Interviewer: The target is a bacterial DinB-like domain-containing protein: MTTADELIADYRRNTWIIREQNKGLTHTQALTQPPYNINCMNWVLGHILASRDDVLAMVGADPLFGSRAGPYTRESEPITEDGPGVVSLDDLIDLVGKSQHALAAALSASGNALTEQIEDEETLAQQIRFLLWHDTYHTGQTDLLRQMSGMNDAIIT

The starting design is a 63-residue minibinder: SKDDFTKEQIKEIKDLVEQYKKDNDAEGYDYLIFATKDEDGEEVLKAVIYDKKEEEVKVIQIN

The two are predicted to dock like this:
Amino acid sequence: MTTADELIADYRRNTWIIREQNKGLTHTQALTQPPYNINCMNWVLGHILASRDDVLAMVGADPLFGSRAGPYTRESEPITEDGPGVVSLDDLIDLVGKSQHALAAALSASGNALTEQIEDEETLAQQIRFLLWHDTYHTGQTDLLRQMSGMNDAIIT
Amino acid sequence: SKDDFTKEQIKEIKDLVEQYKKDNDAEGYDYLIFATKDEDGEEVLKAVIYDKKEEEVKVIQIN
Repeated sequence: MTTADELIADYRRNTWIIREQNKGLTHTQALTQPPYNINCMNWVLGHILASRDDVLAMVGADPLFGSRAGPYTRESEPITEDGPGVVSLDDLIDLVGKSQHALAAALSASGNALTEQIEDEETLAQQIRFLLWHDTYHTGQTDLLRQMSGMNDAIIT
Repeated sequence: SKDDFTKEQIKEIKDLVEQYKKDNDAEGYDYLIFATKDEDGEEVLKAVIYDKKEEEVKVIQIN
């Protein structure tokens, strides 16, 4: 059974990794387009934030990223250069940290609502755990994206 | 929504955060204020206080 404490701990771990993988990166480096059909660091961080807003909504909390999520949807075009709607790297990292704090508070306050069966024999906690897997997948991408931006170091070993 | 709370309510929760910092020798700690729902489903204003290691140490609530 998935618990609030387990979800909170995993979001904290992902947030810590994201912060470490972006230490020393500039906004321009975060826009480095990989040579493959994958998204840059900037997009990946905004996409994480958009998905964390969905989790916040599931537990009754206000979104943190809000209307800024438009360029960061699953179906959006790649972000290949700076421009209108592109959020600065500093702001993205700040919001990722804040999203951890909001999730921790909101999940802690959810009580029995997390473990009650709501749909197709799933609990709310199980649905959130699925979105945590998505968060973890994208957190894992940050290692390669850091190296592709020119920061050829081993931060998390 | 946080927009549903008055400037006086926002000031109240900020004052509570500052009092917590003073009482706990935590002047270097930071906080996030956001609207959410409590265990009874009522919309409330919360402040989450976190330390320099980015770990949450206190949640303050007002209605």

Where do they meet?

Designer: Two binder strands and nearby loops lie against the target's helix around Lys98, His101, Ala102 and Ala105, and its loop at Ala61 and Asp62. All structures and binding outcomes here are computational estimates, and none has been measured.

Interviewer: The binder's loop residue Glu39 grazes the target's Ala109. What does glutamine in its place do to affinity?

Designer: Nothing meaningful; predicted affinity holds steady. Gln39 makes no lasting target contact, so the charge seems dispensable. We keep the starting design as the parent sequence, the one each round builds on and is compared with.

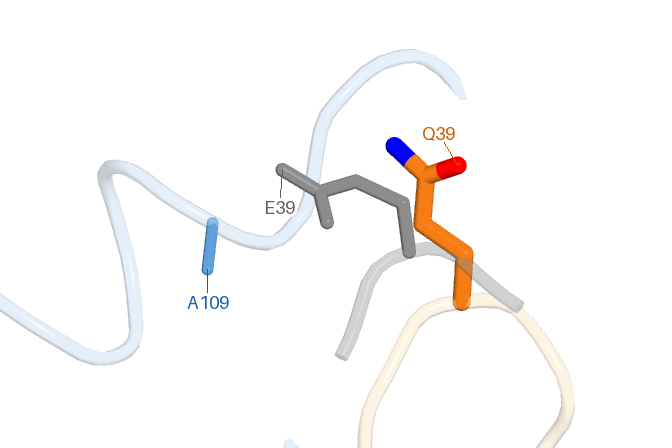
Glutamine in place of Glu39 near Ala109, with the old side chain gray, the new one orange and target residues blue. The close-ups each come from a single predicted structure, whose polar contacts are dashed; some don't hold up in repeat predictions, and the text doesn't count them.

Interviewer: Tyr50, on the binder's second strand, rests against the target's His101. Rate histidine in its place.

Designer: Harmful, most likely: predicted binding falls, and no reliable pose emerges. A smaller, more polar ring may cover His101 less well.

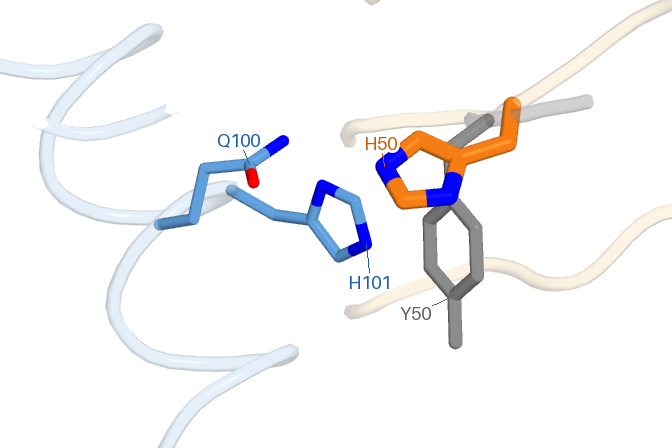
Histidine in place of Tyr50, laid onto the parent's pose near the target's Gln100 and His101.

Interviewer: The binder's loop residue Glu54 forms a salt bridge with the target's Arg19 and hydrogen bonds with Gln100 and His101. True or false: methionine in its place weakens binding.

Designer: True, predicted binding becomes much weaker. The pose is uncertain, but methionine can replace neither the charge nor the side-chain hydrogen bonding, which probably explains the loss.

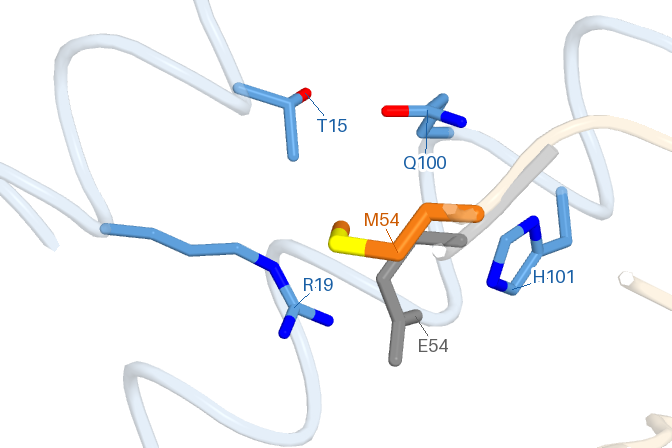
Methionine in place of Glu54, laid onto the parent's pose near the target's Arg19, Gln100 and His101.

Interviewer: Phe34, on the binder's first strand, packs against the target's Ala61, Ala102 and Ala105. Does tyrosine in its place enhance binding?

Designer: No, it sharply reduces predicted binding and leaves no dependable pose. Those alanines offer a nonpolar surface, where an added hydroxyl may find neither room nor a partner.

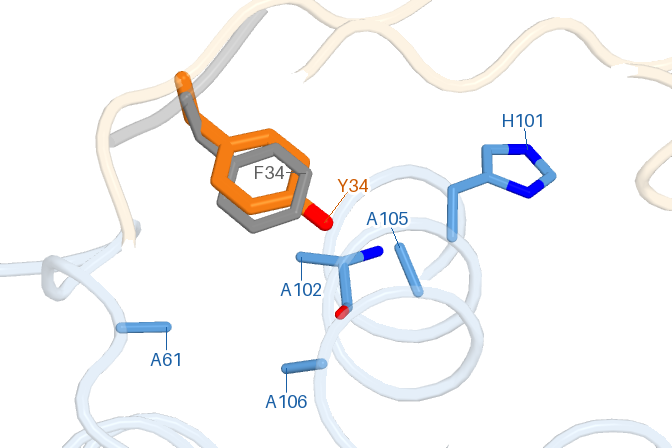
Tyrosine in place of Phe34, laid onto the parent's pose near the target's Ala61, Ala102 and Ala105.

Interviewer: The binder's first-strand Leu32 contacts the target's Lys98 and Ala102, while Glu39 grazes Ala109 and loop residue Glu55 grazes Arg12. What happens with isoleucine in place of Leu32, arginine in place of Glu39 and glutamine in place of Glu55?

Designer: Predicted binding gets much weaker. With three substitutions and no trustworthy pose, the blame can't be assigned.

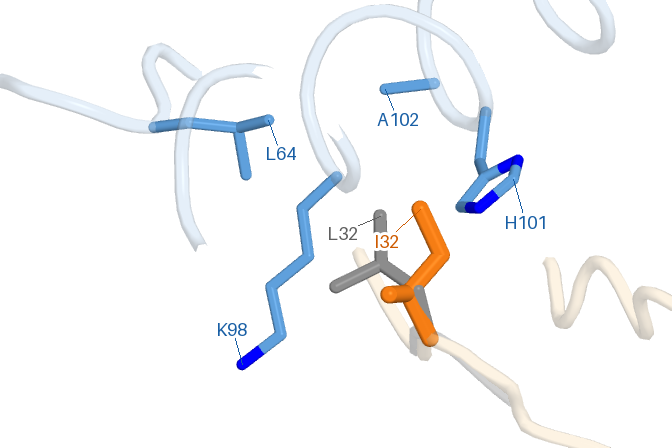
Isoleucine in place of Leu32, laid onto the parent's pose near the target's Lys98 and Ala102.

Interviewer: What does threonine alone in place of the binder's Glu55, beside the target's Arg12, do to affinity?

Designer: It lowers predicted affinity greatly, and the pose is unresolved. So faint a contact hardly explains that. Both variants here remove a negative charge, so longer-range attraction to Arg12 might matter.

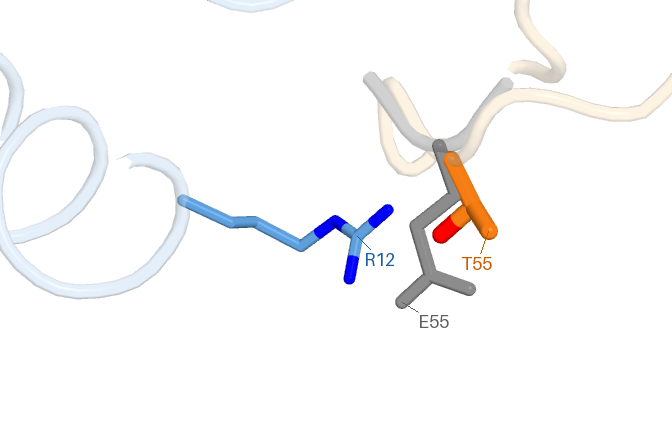
Threonine in place of Glu55, laid onto the parent's pose near the target's Arg12.

Interviewer: Rate leucine in place of the binder's Phe34, the ring against the target's alanines.

Designer: Highly beneficial, by prediction. Leu34 still contacts Ala61 and Ala102, while the binder's Leu32 gains the target's His101 and Ala35 settles against Asp62. The binder's Glu43 no longer sits near the like-charged Asp62, though Val48 and Glu54 each lose a contact. A smaller nonpolar side chain probably lets the strand seat better. This becomes the parent sequence.

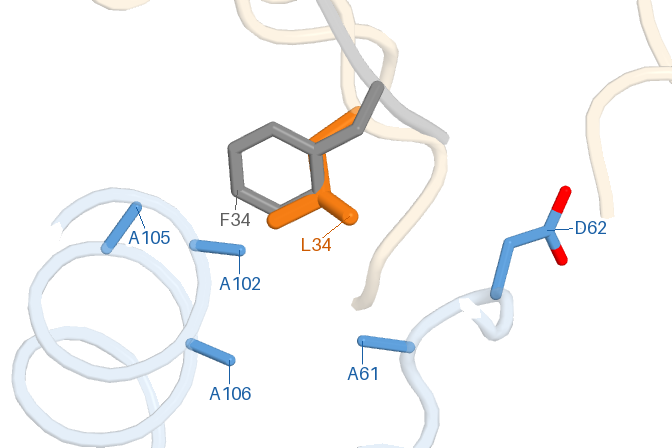
Leucine in place of Phe34 near the target's Ala61, Asp62 and Ala102.

Interviewer: The binder's strand residues Asp38 and Lys46 both skim the target's Ala109, Lys46 also skims Ala105, and Tyr50 rests on His101. True or false: asparagine in place of Asp38, leucine in place of Lys46 and phenylalanine in place of Tyr50 together weaken binding.

Designer: False, it is predicted to become stronger. Phe50 contacts both Lys98 and His101, while Asn38 and Leu46 remain peripheral. The binder's Leu34 trades the target's Ala61 for Ala106, and Glu39 reaches Gly111 and hydrogen-bonds to the Asn112 backbone. A less polar face may suit this helix, but no single substitution can claim the credit. All three join the parent sequence.

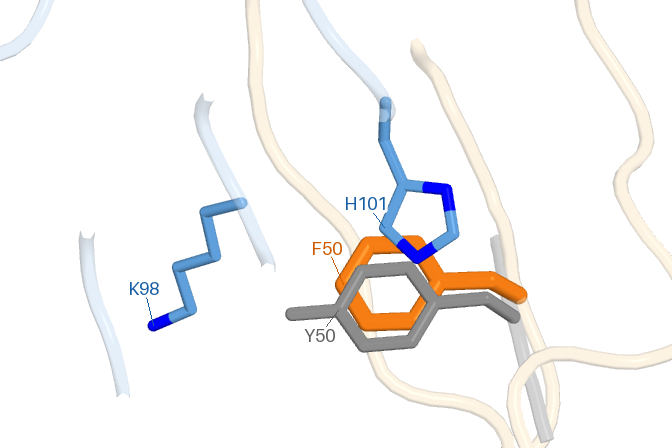
Phenylalanine in place of Tyr50 near the target's Lys98 and His101.

Interviewer: The binder's first-strand Ala35 shares a backbone hydrogen bond with the target's Asp62. Does arginine in its place enhance binding?

Designer: No, it reduces predicted binding. Arg35 keeps that bond and adds a salt bridge to Asp62, but the binder's Lys2 loses its bond to Asp62 and Val48 leaves the target's His101. The bulk may disturb more than the charge repays.

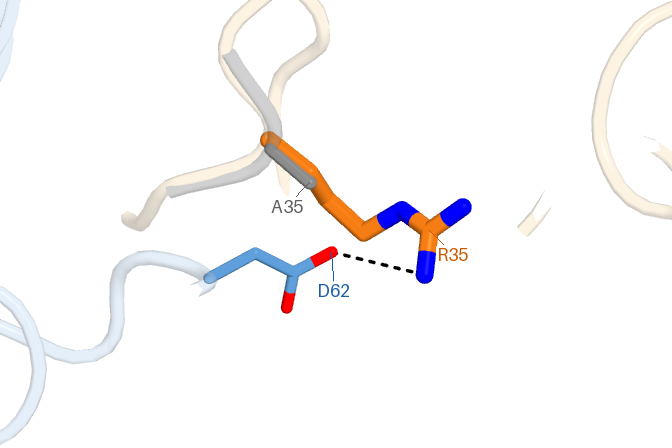
Arginine in place of Ala35 near the target's Asp62.

Interviewer: Lys2, in the binder's opening loop, hydrogen-bonds through its backbone to the target's Asp62. What happens with methionine in its place?

Designer: Nothing really; predicted binding is roughly unchanged. Met2 only brushes Asp62, so that bond appears expendable. The parent sequence stands.

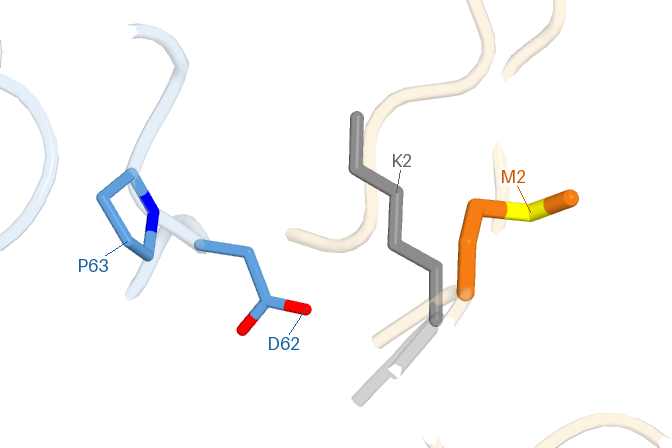
Methionine in place of Lys2 near the target's Asp62 and Pro63.

Interviewer: The binder's first-strand Thr36 contacts the target's Ala61 and Ala106, Glu39 engages Ala109, Gly111 and Asn112, and Leu46 skims Ala105 and Ala109. What do glutamate in place of Thr36, aspartate in place of Glu39 and alanine in place of Leu46 do to affinity?

Designer: They lower predicted affinity steeply, leaving no credible pose. A charge between alanines could be costly, though the substitutions can't be separated.

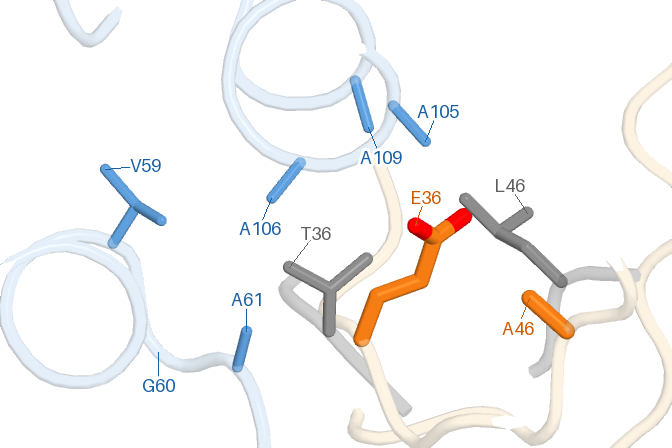
Glutamate in place of Thr36 and alanine in place of Leu46, laid onto the parent's pose near the target's Ala61, Ala105, Ala106 and Ala109.

Interviewer: The binder's second-strand Val48 touches the target's His101. Rate leucine in its place.

Designer: Very harmful, the prediction says. Leu48 keeps His101 and adds Ala105, and the binder's Leu32 reaches the target's Leu64, so the contacts don't explain the drop. Perhaps the strand prefers compact, beta-branched valine.

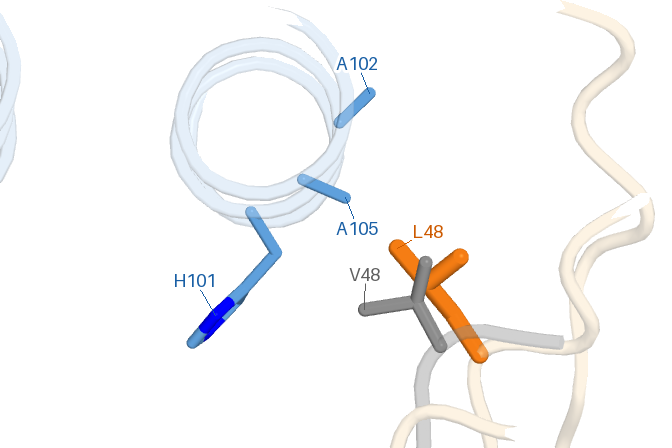
Leucine in place of Val48 near the target's His101 and Ala105.

Interviewer: The binder's Lys2 bonds to the target's Asp62, helical Ile10 has no stable target contact, and Glu39 engages Ala109, Gly111 and Asn112. True or false: leucine in place of both Lys2 and Ile10, with serine in place of Glu39, weakens binding.

Designer: False; predicted binding barely shifts. Leu2 and Ser39 keep their backbone bonds to Asp62 and Ala109, and Leu10 stays clear. The lost Gly111 and Asn112 contacts seem optional. Nothing is carried forward.

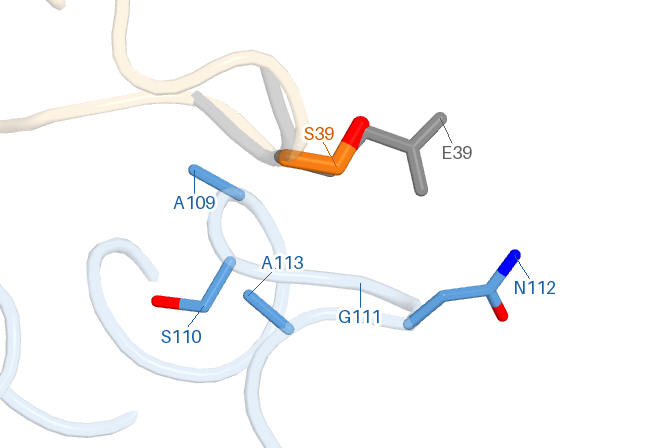
Serine in place of Glu39 near the target's Ala109, Gly111 and Asn112.

Interviewer: The binder's Phe50 covers the target's Lys98 and His101. Does methionine in its place enhance binding?

Designer: No, predicted binding is essentially unaltered. Met50 reaches both, although the binder's Val48 loses His101. Nonpolar reach seems to matter more than an aromatic ring. Phe50 stays.

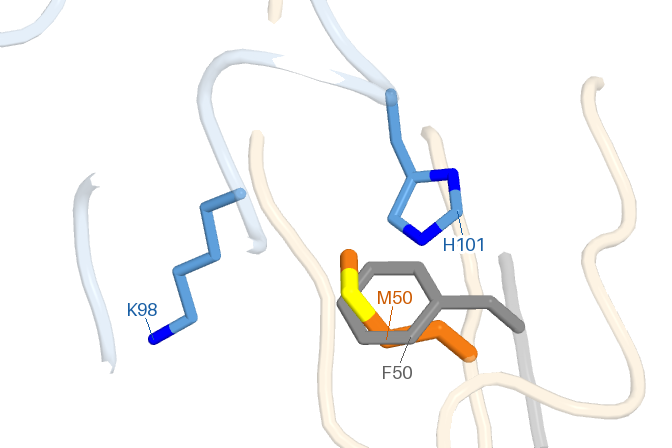
Methionine in place of Phe50 near the target's Lys98 and His101.

Interviewer: The binder's terminal Ser1 hydrogen-bonds to the target's Asp62, first-strand Lys37 lies against Gly60, and Glu39 engages Ala109, Gly111 and Asn112. What happens with histidine in place of Ser1, tryptophan in place of Lys37 and glutamine in place of Glu39?

Designer: Predicted binding weakens greatly, with no convincing pose. Gln39 is tolerated in the starting design, which casts suspicion on the other two, but that comparison involves a different parent sequence.

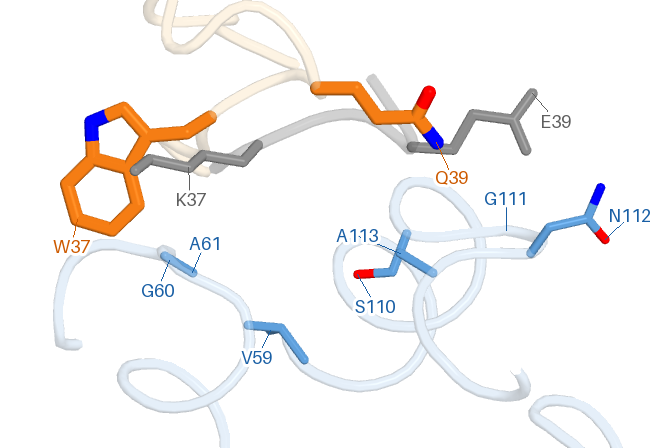
Glutamine in place of Glu39 and tryptophan in place of Lys37, laid onto the parent's pose near the target's Gly60, Gly111 and Asn112.

Interviewer: The binder's Leu32 touches the target's Lys98, Leu34 sits on Ala102, Ala105 and Ala106, and Lys37 on Gly60. What do isoleucine in place of Leu32, asparagine in place of Leu34 and arginine in place of Lys37 do to affinity?

Designer: They lower predicted affinity considerably. Ile32 adds His101 and Ala102, and Arg37 keeps Gly60, but Asn34 leaves the alanines to bond with the Asp62 backbone. Uncovering that patch is a plausible cause, though not an isolated one.

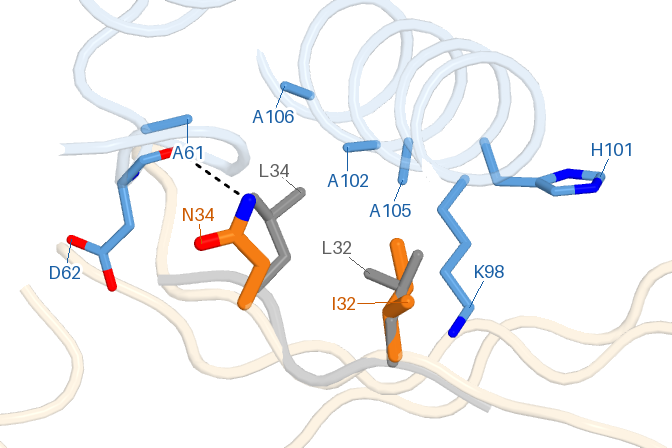
Asparagine in place of Leu34 and isoleucine in place of Leu32 near the target's Asp62, Lys98, His101 and Ala102.

Interviewer: Rate lysine alone in place of the binder's Leu34, on that alanine patch.

Designer: Most likely very harmful: predicted binding plunges and no pose is dependable. Alanines can't compensate a buried charge, which fits the poor showing of the other polar residues here.

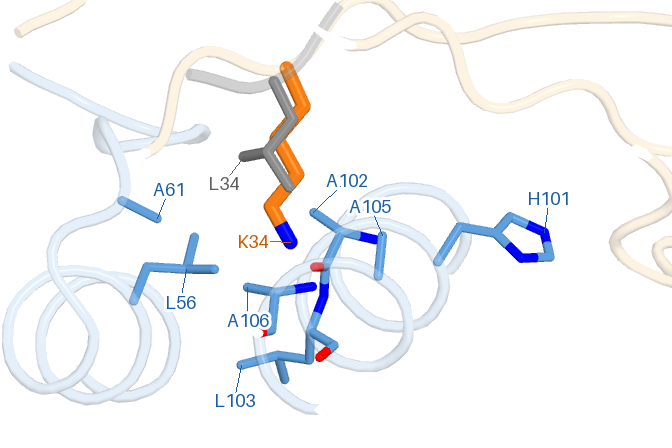
Lysine in place of Leu34, laid onto the parent's pose near the target's Ala102, Ala105 and Ala106.

Interviewer: True or false: aspartate in place of the binder's Leu32, against the target's Lys98, weakens binding.

Designer: True, predicted binding becomes far weaker. The binder adopts a different pose, with Asp32 forming a salt bridge to the target's Arg12, hydrogen-bonding to Gln100 and touching Ala104. The original site probably needs leucine's nonpolar packing more than a charge near Lys98.

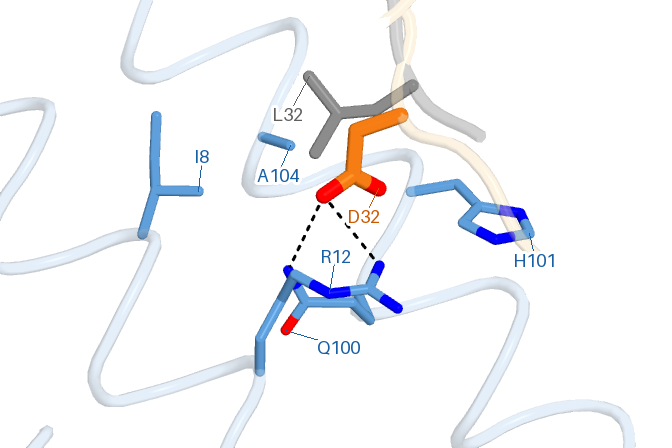
Aspartate in place of Leu32 near the target's Arg12, Gln100 and Ala104, with the old binder laid onto the new pose.

Interviewer: The binder's Ala35 bonds to the target's Asp62, Phe50 covers Lys98 and His101, and third-strand Val59 grazes Ala105. Does leucine in place of Ala35, with isoleucine in place of both Phe50 and Val59, enhance binding?

Designer: No, it reduces predicted binding. Leu35 keeps the backbone bond and presses on Asp62, and Ile59 packs against Ala105, but Ile50 loses Lys98 and the binder's Val48 loses His101. Bulk at 35 or shorter reach at 50 could be responsible.

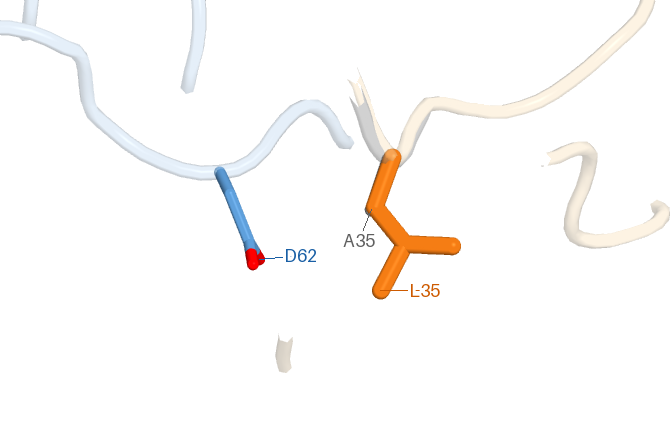
Leucine in place of Ala35 near the target's Asp62.

Interviewer: Which design comes out best overall?

Designer: The one carrying Leu34, Asn38, Leu46 and Phe50, with far better predicted binding than the start and a confidently modelled interface: SKDDFTKEQIKEIKDLVEQYKKDNDAEGYDYLILATKNEDGEEVLLAVIFDKKEEEVKVIQIN

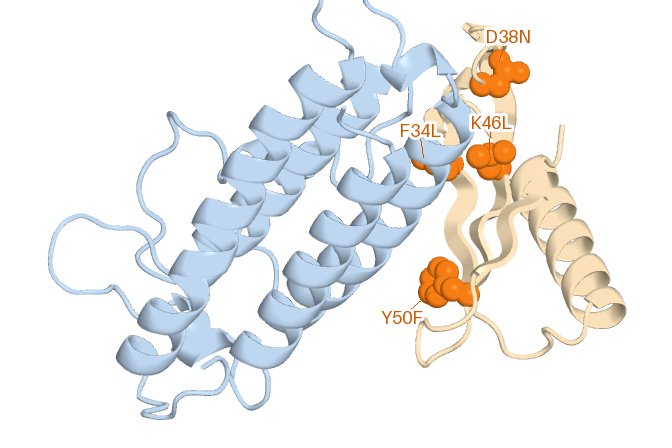
The final complex, with the target pale blue, the binder pale orange and side chains that differ from the start as orange spheres.

Interviewer: So what does this target want from a binder?

Designer: The predictions favor a snug nonpolar face against its helix. That means leucine at binder position 34 over Ala102, Ala105 and Ala106, leucine at 32 against Lys98, valine at 48 against His101, and phenylalanine or methionine at 50 spanning Lys98 and His101. Around that face, they favor a small residue at 35 whose backbone bonds to the target's Asp62, and glutamate at 54 and 55, toward its Arg19 and Arg12. Binder positions 2 and 39 are more forgiving. They disfavor polar or bulky side chains at 34, negative charge at 32, and added bulk at 35 or 48, even when it brings new contacts.